# Designing a minibinder for BolA, swap by swap

The target is the cell division protein BolA, from Pseudomonadota.

Target sequence: MTSAGPDLQAVLAERLAALEPARLELIDESHLHAGHAGARGGARHFRVRIVSKQFQGLGTLARHRLVYDCVRDLMPHPIHALAIEAGTPPIEGFS

Starting binder: NRRIEERYLAELEARYSPRLEDVAEELAAMSRAERLRELEEFLAQGRRMLARYEAAGYPEDIFPIELIVIMALLEAAHRRLLAQ

This is the structural model for those sequences.
Amino acid sequence: MTSAGPDLQAVLAERLAALEPARLELIDESHLHAGHAGARGGARHFRVRIVSKQFQGLGTLARHRLVYDCVRDLMPHPIHALAIEAGTPPIEGFS
Amino acid sequence: NRRIEERYLAELEARYSPRLEDVAEELAAMSRAERLRELEEFLAQGRRMLARYEAAGYPEDIFPIELIVIMALLEAAHRRLLAQ
């Protein structure tokens, strides 16, 4: 069922649902890395913007670890790299 | 290839700087012992992630650029802390 291309975003969203995000945005940034050797073979580069109460009390490094743990088995294929922006709502909000 | 990594690090640092600055501020607010633990935990996970790339046959110079940037900066911070 897994295939290259657009449904990769759905797989990422399914994995990151474990963090119960209040907001989740997945941005395919593979075009920004087109000359990089890691883009060969169709592996993708994503930016993850995620807001979750599960990040409360955690510093930036710990938040990165939680995100990587959700998606580790998708790396290096089909996902070559993630850029992570992980936030908390003060009261249900992004910012 | 470190020259390639340095060029990519400079470009990514310009785009990634506010996030990396947050990390630096957070580490600066920690005690030395806390900083060492946080750095060593993240670096251990990063090394496990990079080992997956090695097992898949990736050369070091095509490892994920975002992880490489973070690891390089945290390794430098770790070295400076150990030298104190």

All the structures here are computer models, and every effect on binding is predicted from them rather than measured.

## 1. What does I62E do?

It makes a far better predicted binder. In a binder loop, I62 rests against the target's A37, and its backbone hydrogen-bonds to the target's H80. Glutamate keeps both contacts and adds a salt bridge to the target's R40. That charge pairing, impossible for isoleucine, probably explains much of the gain, although new packing also appears elsewhere. This candidate becomes the baseline.

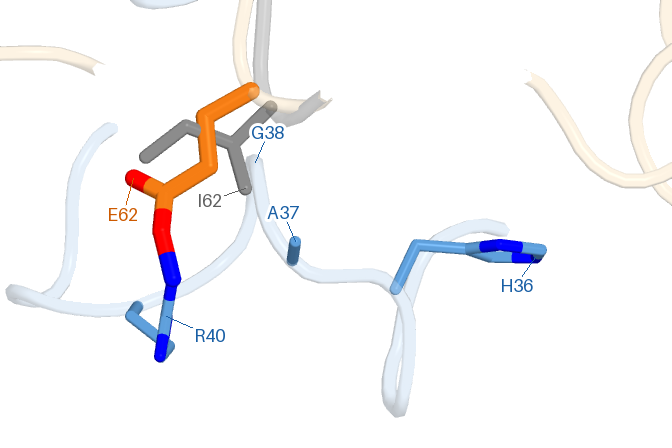
I62E, with the old side chain in gray, the new one in orange, and target residues H36, A37, G38 and R40 in blue. Dashes in these pictures mark polar contacts in a single prediction; only those that persist from model to model count as bonds in the text.

## 2. How does D22R + R52P fare?

The pair is expected to help. In the binder's first helix, R22 grazes the target's T60, where D22 had no lasting contact. In the second helix, P52 trades arginine's hydrogen bonds to the target backbone at R72 and M75 for nonpolar packing against the target's P76. The binder's E66 also gains hydrogen bonds to the target's H64 and I84. Neither swap can be credited alone, and both join the baseline.

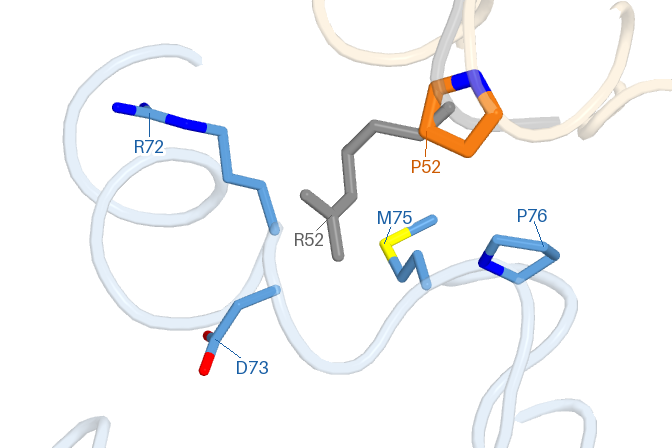
R52P beside target residues R72, M75 and P76.

## 3. Where does R19E + E38V lead?

Predicted binding stays about level, so neither swap is kept. In the binder's first helix, R19 lies against the target's T60 and H64 and hydrogen-bonds to its backbone at I84, whereas E19 only hydrogen-bonds to H64. In the second helix, V38 exchanges a salt bridge with the target's R65 for contact with its L61. The binder's Y8 also picks up contacts, so gains may be offsetting losses.

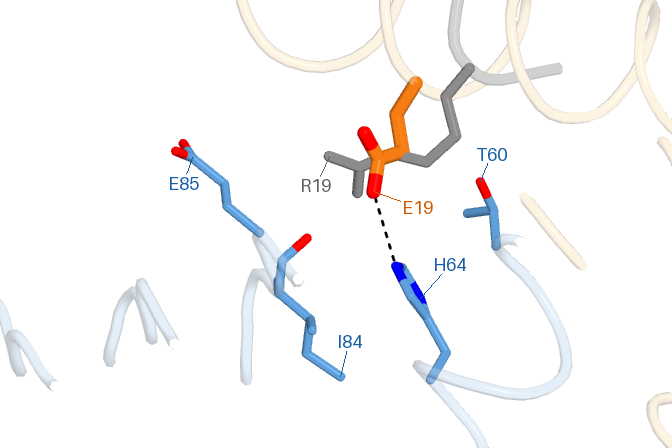
R19E with target residues T60, H64 and I84.

## 4. What comes of E41D + I70Q?

This candidate is a poorer predicted binder and is set aside. D41, in the binder's second helix, stays against the target's R65 and forms a salt bridge with it. In the third helix, position 70 moves from the target's H64 to its L61, while the binder's E66 loses its hydrogen bonds to the target. A polar glutamine may unsettle the packing that isoleucine supported, but the two swaps cannot be separated.

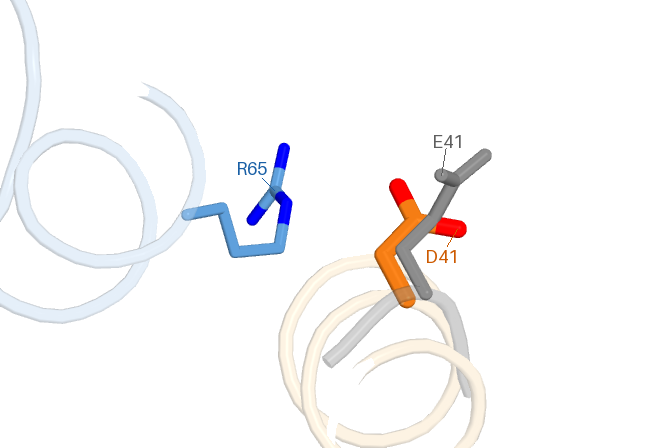
E41D next to the target's R65.

## 5. How about L27W + F42Q?

Together they are expected to hurt badly, and the baseline stands. L27, in the binder's first helix, only brushes the target's L61, but F42, in the second, nestles against the target's L61, H64 and R65. The candidate cannot be placed reliably on BolA, so there are no new contacts to read. Losing the aromatic ring and crowding in a tryptophan are both plausible causes.

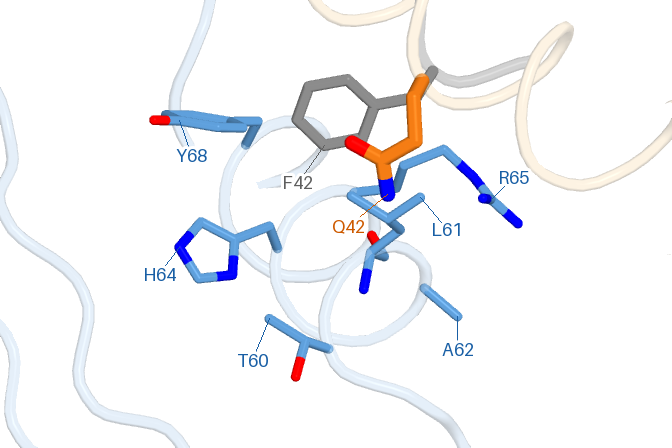
F42Q laid onto the earlier design's pose, near target residues L61, H64 and R65.

## 6. What does F42V do on its own?

It gives a far poorer predicted binder and is dropped. Valine still touches the target's L61 but no longer reaches its H64 or R65. The binder's E41 and L67 also lose their packing against the target. This single swap shows that position 42 matters, probably because a short, branched side chain cannot cover the surface that a ring spans.

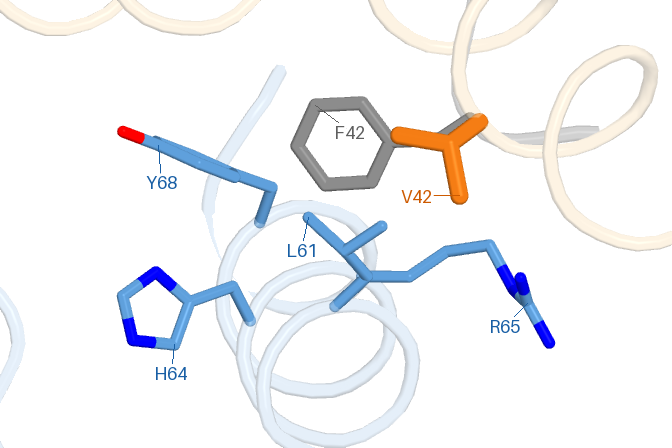
F42V among target residues L61, H64, R65 and Y68.

## 7. Does Q45D + Y58N help or hurt?

It is expected to hurt, so the baseline is unchanged. Q45, in the binder's second helix, hydrogen-bonds to the target's D69 and R65 backbone. Aspartate forms a salt bridge with R65 instead, but brings a like charge close to D69, and the binder's E38 loses its own bridge. In the binder loop, N58 gives up tyrosine's contacts with the target's P76, H77 and H80. Repulsion and lost packing could both contribute.

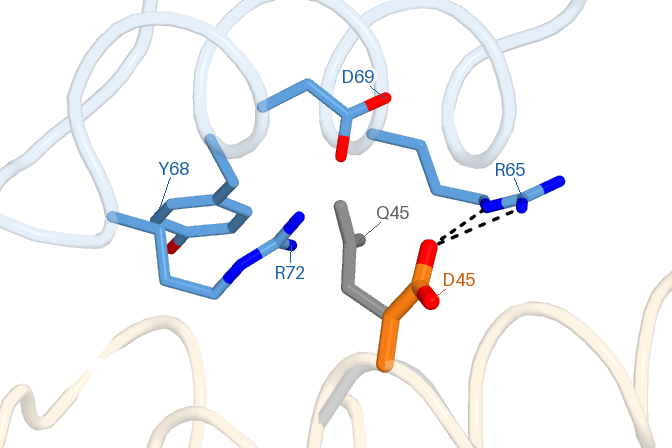
Q45D with target residues R65, Y68, D69 and R72.

## 8. What happens with R22S + E62H?

The result is a poorer predicted binder, which is not kept. S22, in the binder's first helix, gains a hydrogen bond to the target's T60, and H62, in the loop, adds hydrogen bonds to the target backbone at A37 and G38. These contacts do not explain the decline. One possibility is that removing the negative charge near the target's R40 costs more than the new bonds return.

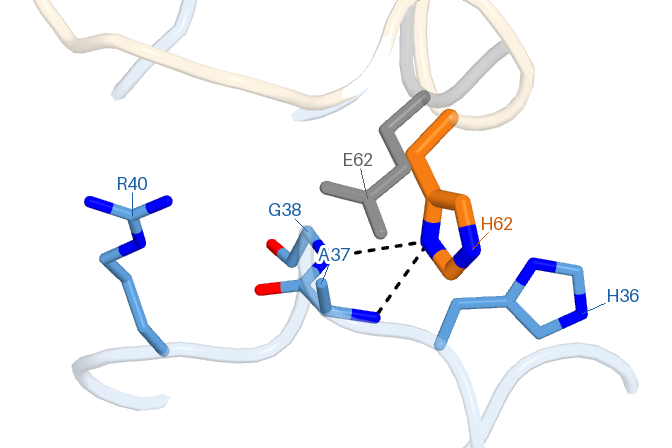
E62H beside target residues A37, G38 and R40.

## 9. How does F42W + Q45F compare?

It is expected to make little difference, and the baseline stays. Both swaps sit in the binder's second helix. W42 rests on the target's L61 and hydrogen-bonds to its backbone, while F45 gives up glutamine's hydrogen bonds and lies against the target's R65 and Y68. Position 42 seems to accept another large aromatic, though one swap could be compensating for the other.

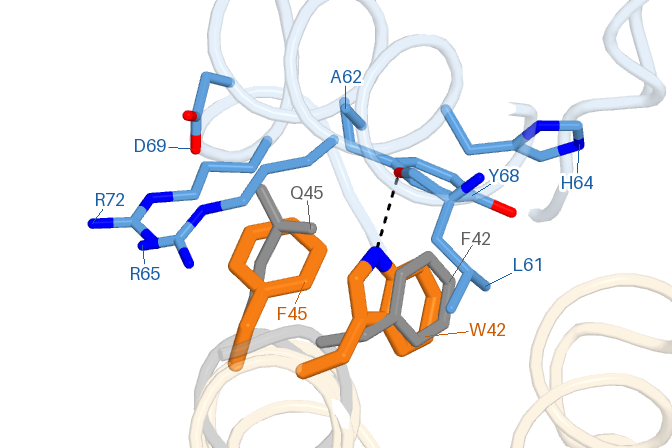
F42W + Q45F with target residues L61, H64, R65, Y68 and D69.

## 10. What is the effect of R19K + I65P?

This candidate is a better predicted binder and becomes the baseline. The binder's K19 keeps arginine's contacts with the target's T60, H64 and I84, and adds a hydrogen bond to H64. At the start of the third helix, P65 skims the target's A81, where isoleucine made no consistent contact. Proline often suits a helix's first turn, so the benefit may come from a steadier backbone, the new bond, or both.

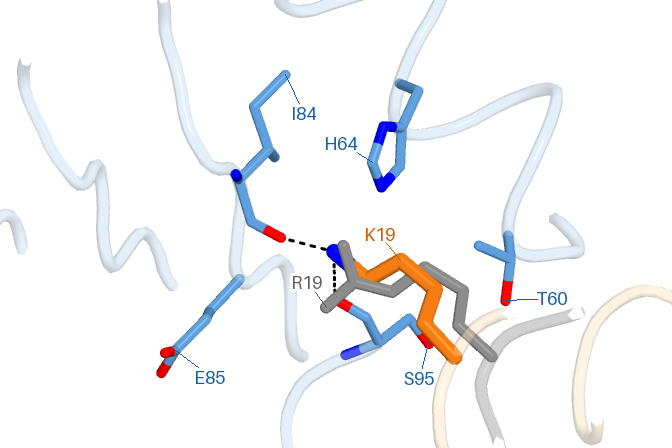
R19K near target residues T60, H64 and I84.

## 11. How does P65G + L67F turn out?

The pair is expected to hurt a great deal and is left behind. In the binder's third helix, G65 loses the light contact with the target's A81, while F67 leans on the target's Y68 as leucine did. The binder's Q45 and P52 also lose some packing. These changes seem modest for so large a drop, so glycine's flexibility or phenylalanine's bulk may be disturbing the helix.

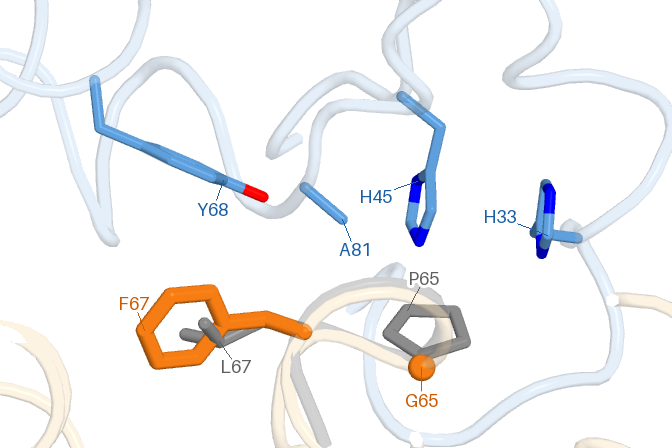
P65G + L67F with target residues Y68 and A81.

## 12. What does E38D + I70R bring?

It yields a much poorer predicted binder, and neither swap stays. The shorter D38, in the binder's second helix, loses the salt bridge to the target's R65. In the third helix, R70 presses a charged side chain against the target's nonpolar L61, which isoleucine only grazed. The binder's K19 and Q45 lose some hydrogen bonding too. Candidate 3 shed the same bridge at no net cost, which casts suspicion on I70R without proving it responsible.

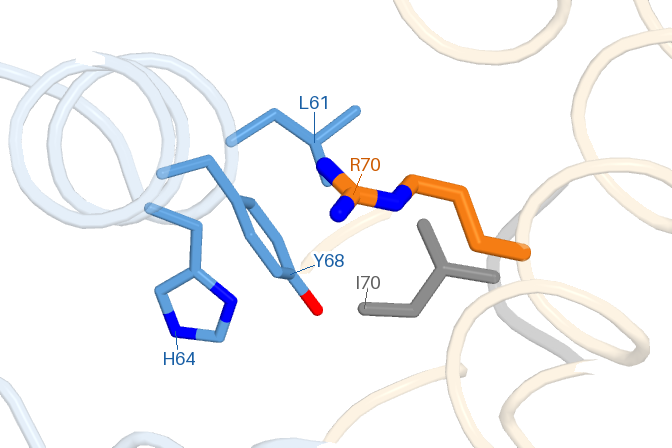
I70R among target residues L61, H64 and Y68.

## 13. Which way does E41L go?

Predicted binding is about the same, and the baseline keeps E41. At this spot in the binder's second helix, leucine cannot form glutamate's salt bridge with the target's R65, but it still lies against that residue. Arginine has a nonpolar stem as well as a charged tip, so packing alone may be enough here.

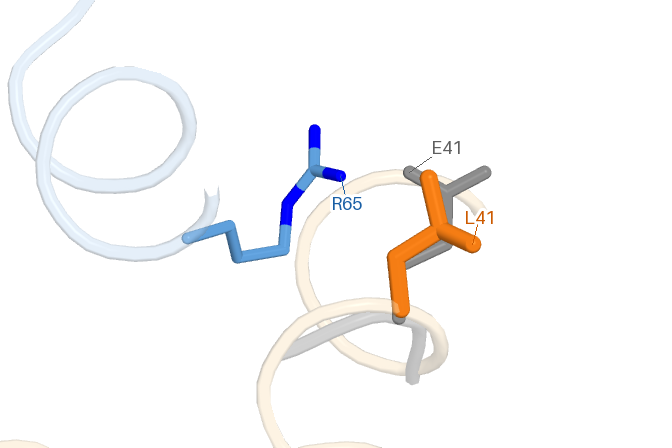
E41L beside the target's R65.

## 14. What follows from K19T + P64F?

These swaps are expected to hurt and are not carried forward. The binder's short T19 loses lysine's hydrogen bonds and scarcely reaches the target's T60, H64 and I84. In the loop, F64 keeps proline's contacts with the target's M75 and A81 and adds its Y68 and L82, but the binder's M49 and Y53 come away from M75. The added packing apparently fails to cover the losses.

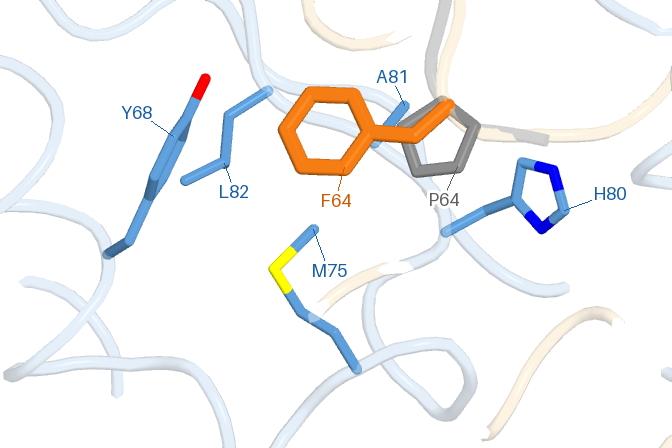
P64F with target residues Y68, M75, A81 and L82.

## 15. What does E26L change?

It makes a far poorer predicted binder, so E26 stays. From the binder's first helix, glutamate sits against the target's G59 and T60, hydrogen-bonding to both the side chain and backbone of T60. With leucine, no trustworthy model of the complex emerges. T60 begins a target helix, where exposed backbone NH groups welcome a negative charge, so E26 probably provides a cap that leucine cannot.

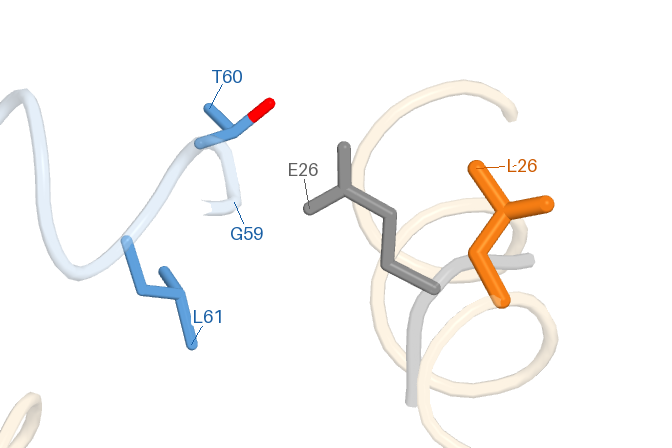
E26L laid onto the earlier design's pose, with target residues G59, T60 and L61.

## 16. How does D61N fare?

It is expected neither to help nor to hurt, and is not adopted. In the binder loop, aspartate just brushes the target's H36, and asparagine just brushes its A37. With so little contact either way, the charge here seems to matter little.

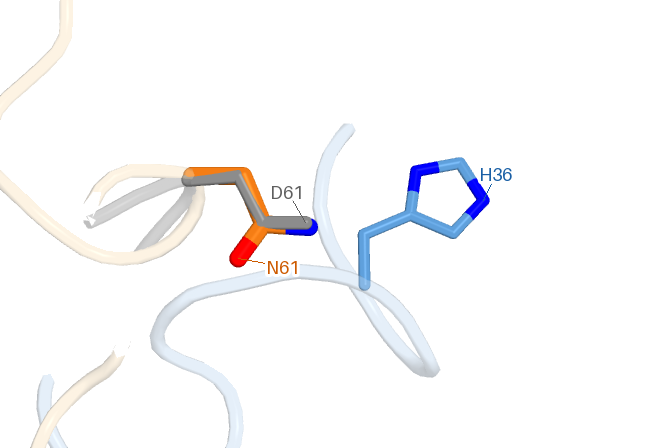
D61N near the target's H36.

## 17. What about E62K + L74R?

This candidate is a much poorer predicted binder and is discarded. In the baseline, the binder loop's E62 pairs with the target's R40, and L74, in the third helix, rests on the target's L61. The new complex is too uncertain to interpret. Lysine might repel R40, and arginine might bury a charge against L61, so either swap or both could be to blame.

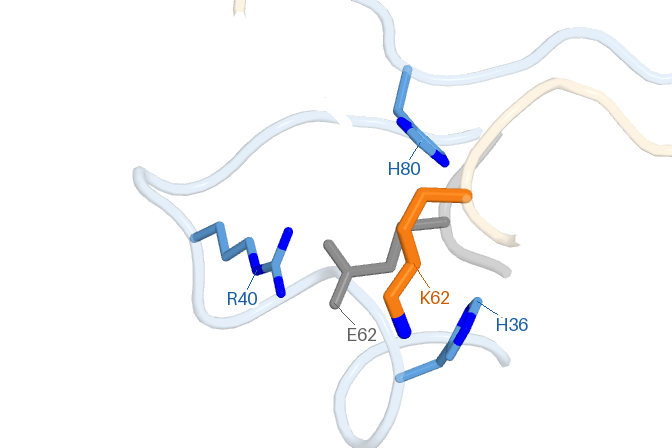
E62K with target residues H36, R40 and H80.

## 18. Where does M49V + L67R land?

It is about as good a predicted binder as the baseline, which stays in place. In the binder's second helix, V49 keeps contact with the target's Y68 and trades its M75 for R72. In the third, R67 still lies against Y68, perhaps using its long stem much as leucine would. Nearby gains and losses of packing appear to balance.

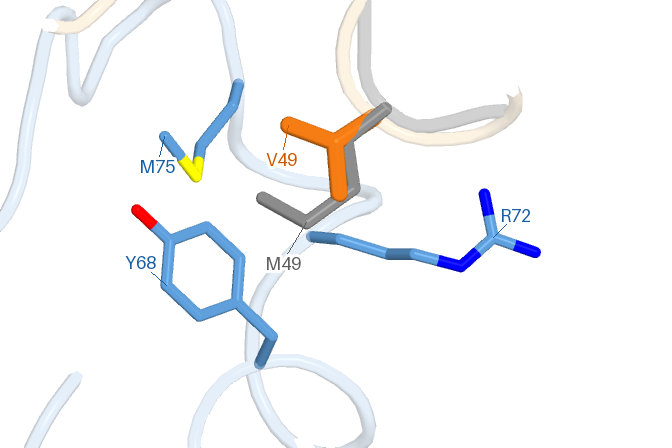
M49V beside target residues Y68, R72 and M75.

## What does BolA want from a binder?

The best design is candidate 10, which carries R19K + D22R + R52P + I62E + I65P and is a far better predicted binder than the start.

Final sequence: NRRIEERYLAELEARYSPKLERVAEELAAMSRAERLRELEEFLAQGRRMLAPYEAAGYPEDEFPPELIVIMALLEAAHRRLLAQ

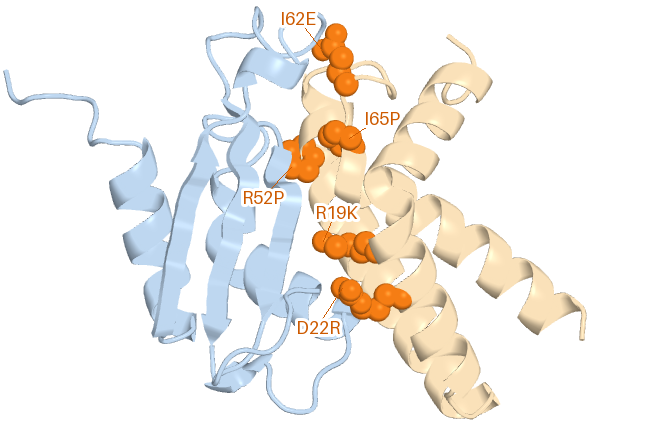
The final complex, with the target in pale blue, the binder in pale orange, and side chains that differ from the start as orange spheres.

The predictions most clearly favor three binder features, each tested by a single swap: glutamate at 62 to pair with the target's R40, glutamate at 26 to hydrogen-bond with its T60, and a large aromatic at 42 to cover the patch around its L61.

Paired swaps give softer support for lysine at binder position 19, reaching the target's H64 and I84, for tyrosine at 58 against its P76 and H80, and for nonpolar side chains at 70 and 74 near its L61. Arginine at 22 and prolines at 52 and 65 belong to favorable pairs, though their own contributions are unknown. Binder positions 41 and 61 each tolerate an uncharged replacement.

The predictions disfavor shrinking binder position 42 or making 26 nonpolar. More tentatively, they argue against positive charge at 62, 70 or 74, an acid at 45 beside the target's D69, and glycine at 65 combined with a bulky ring at 67.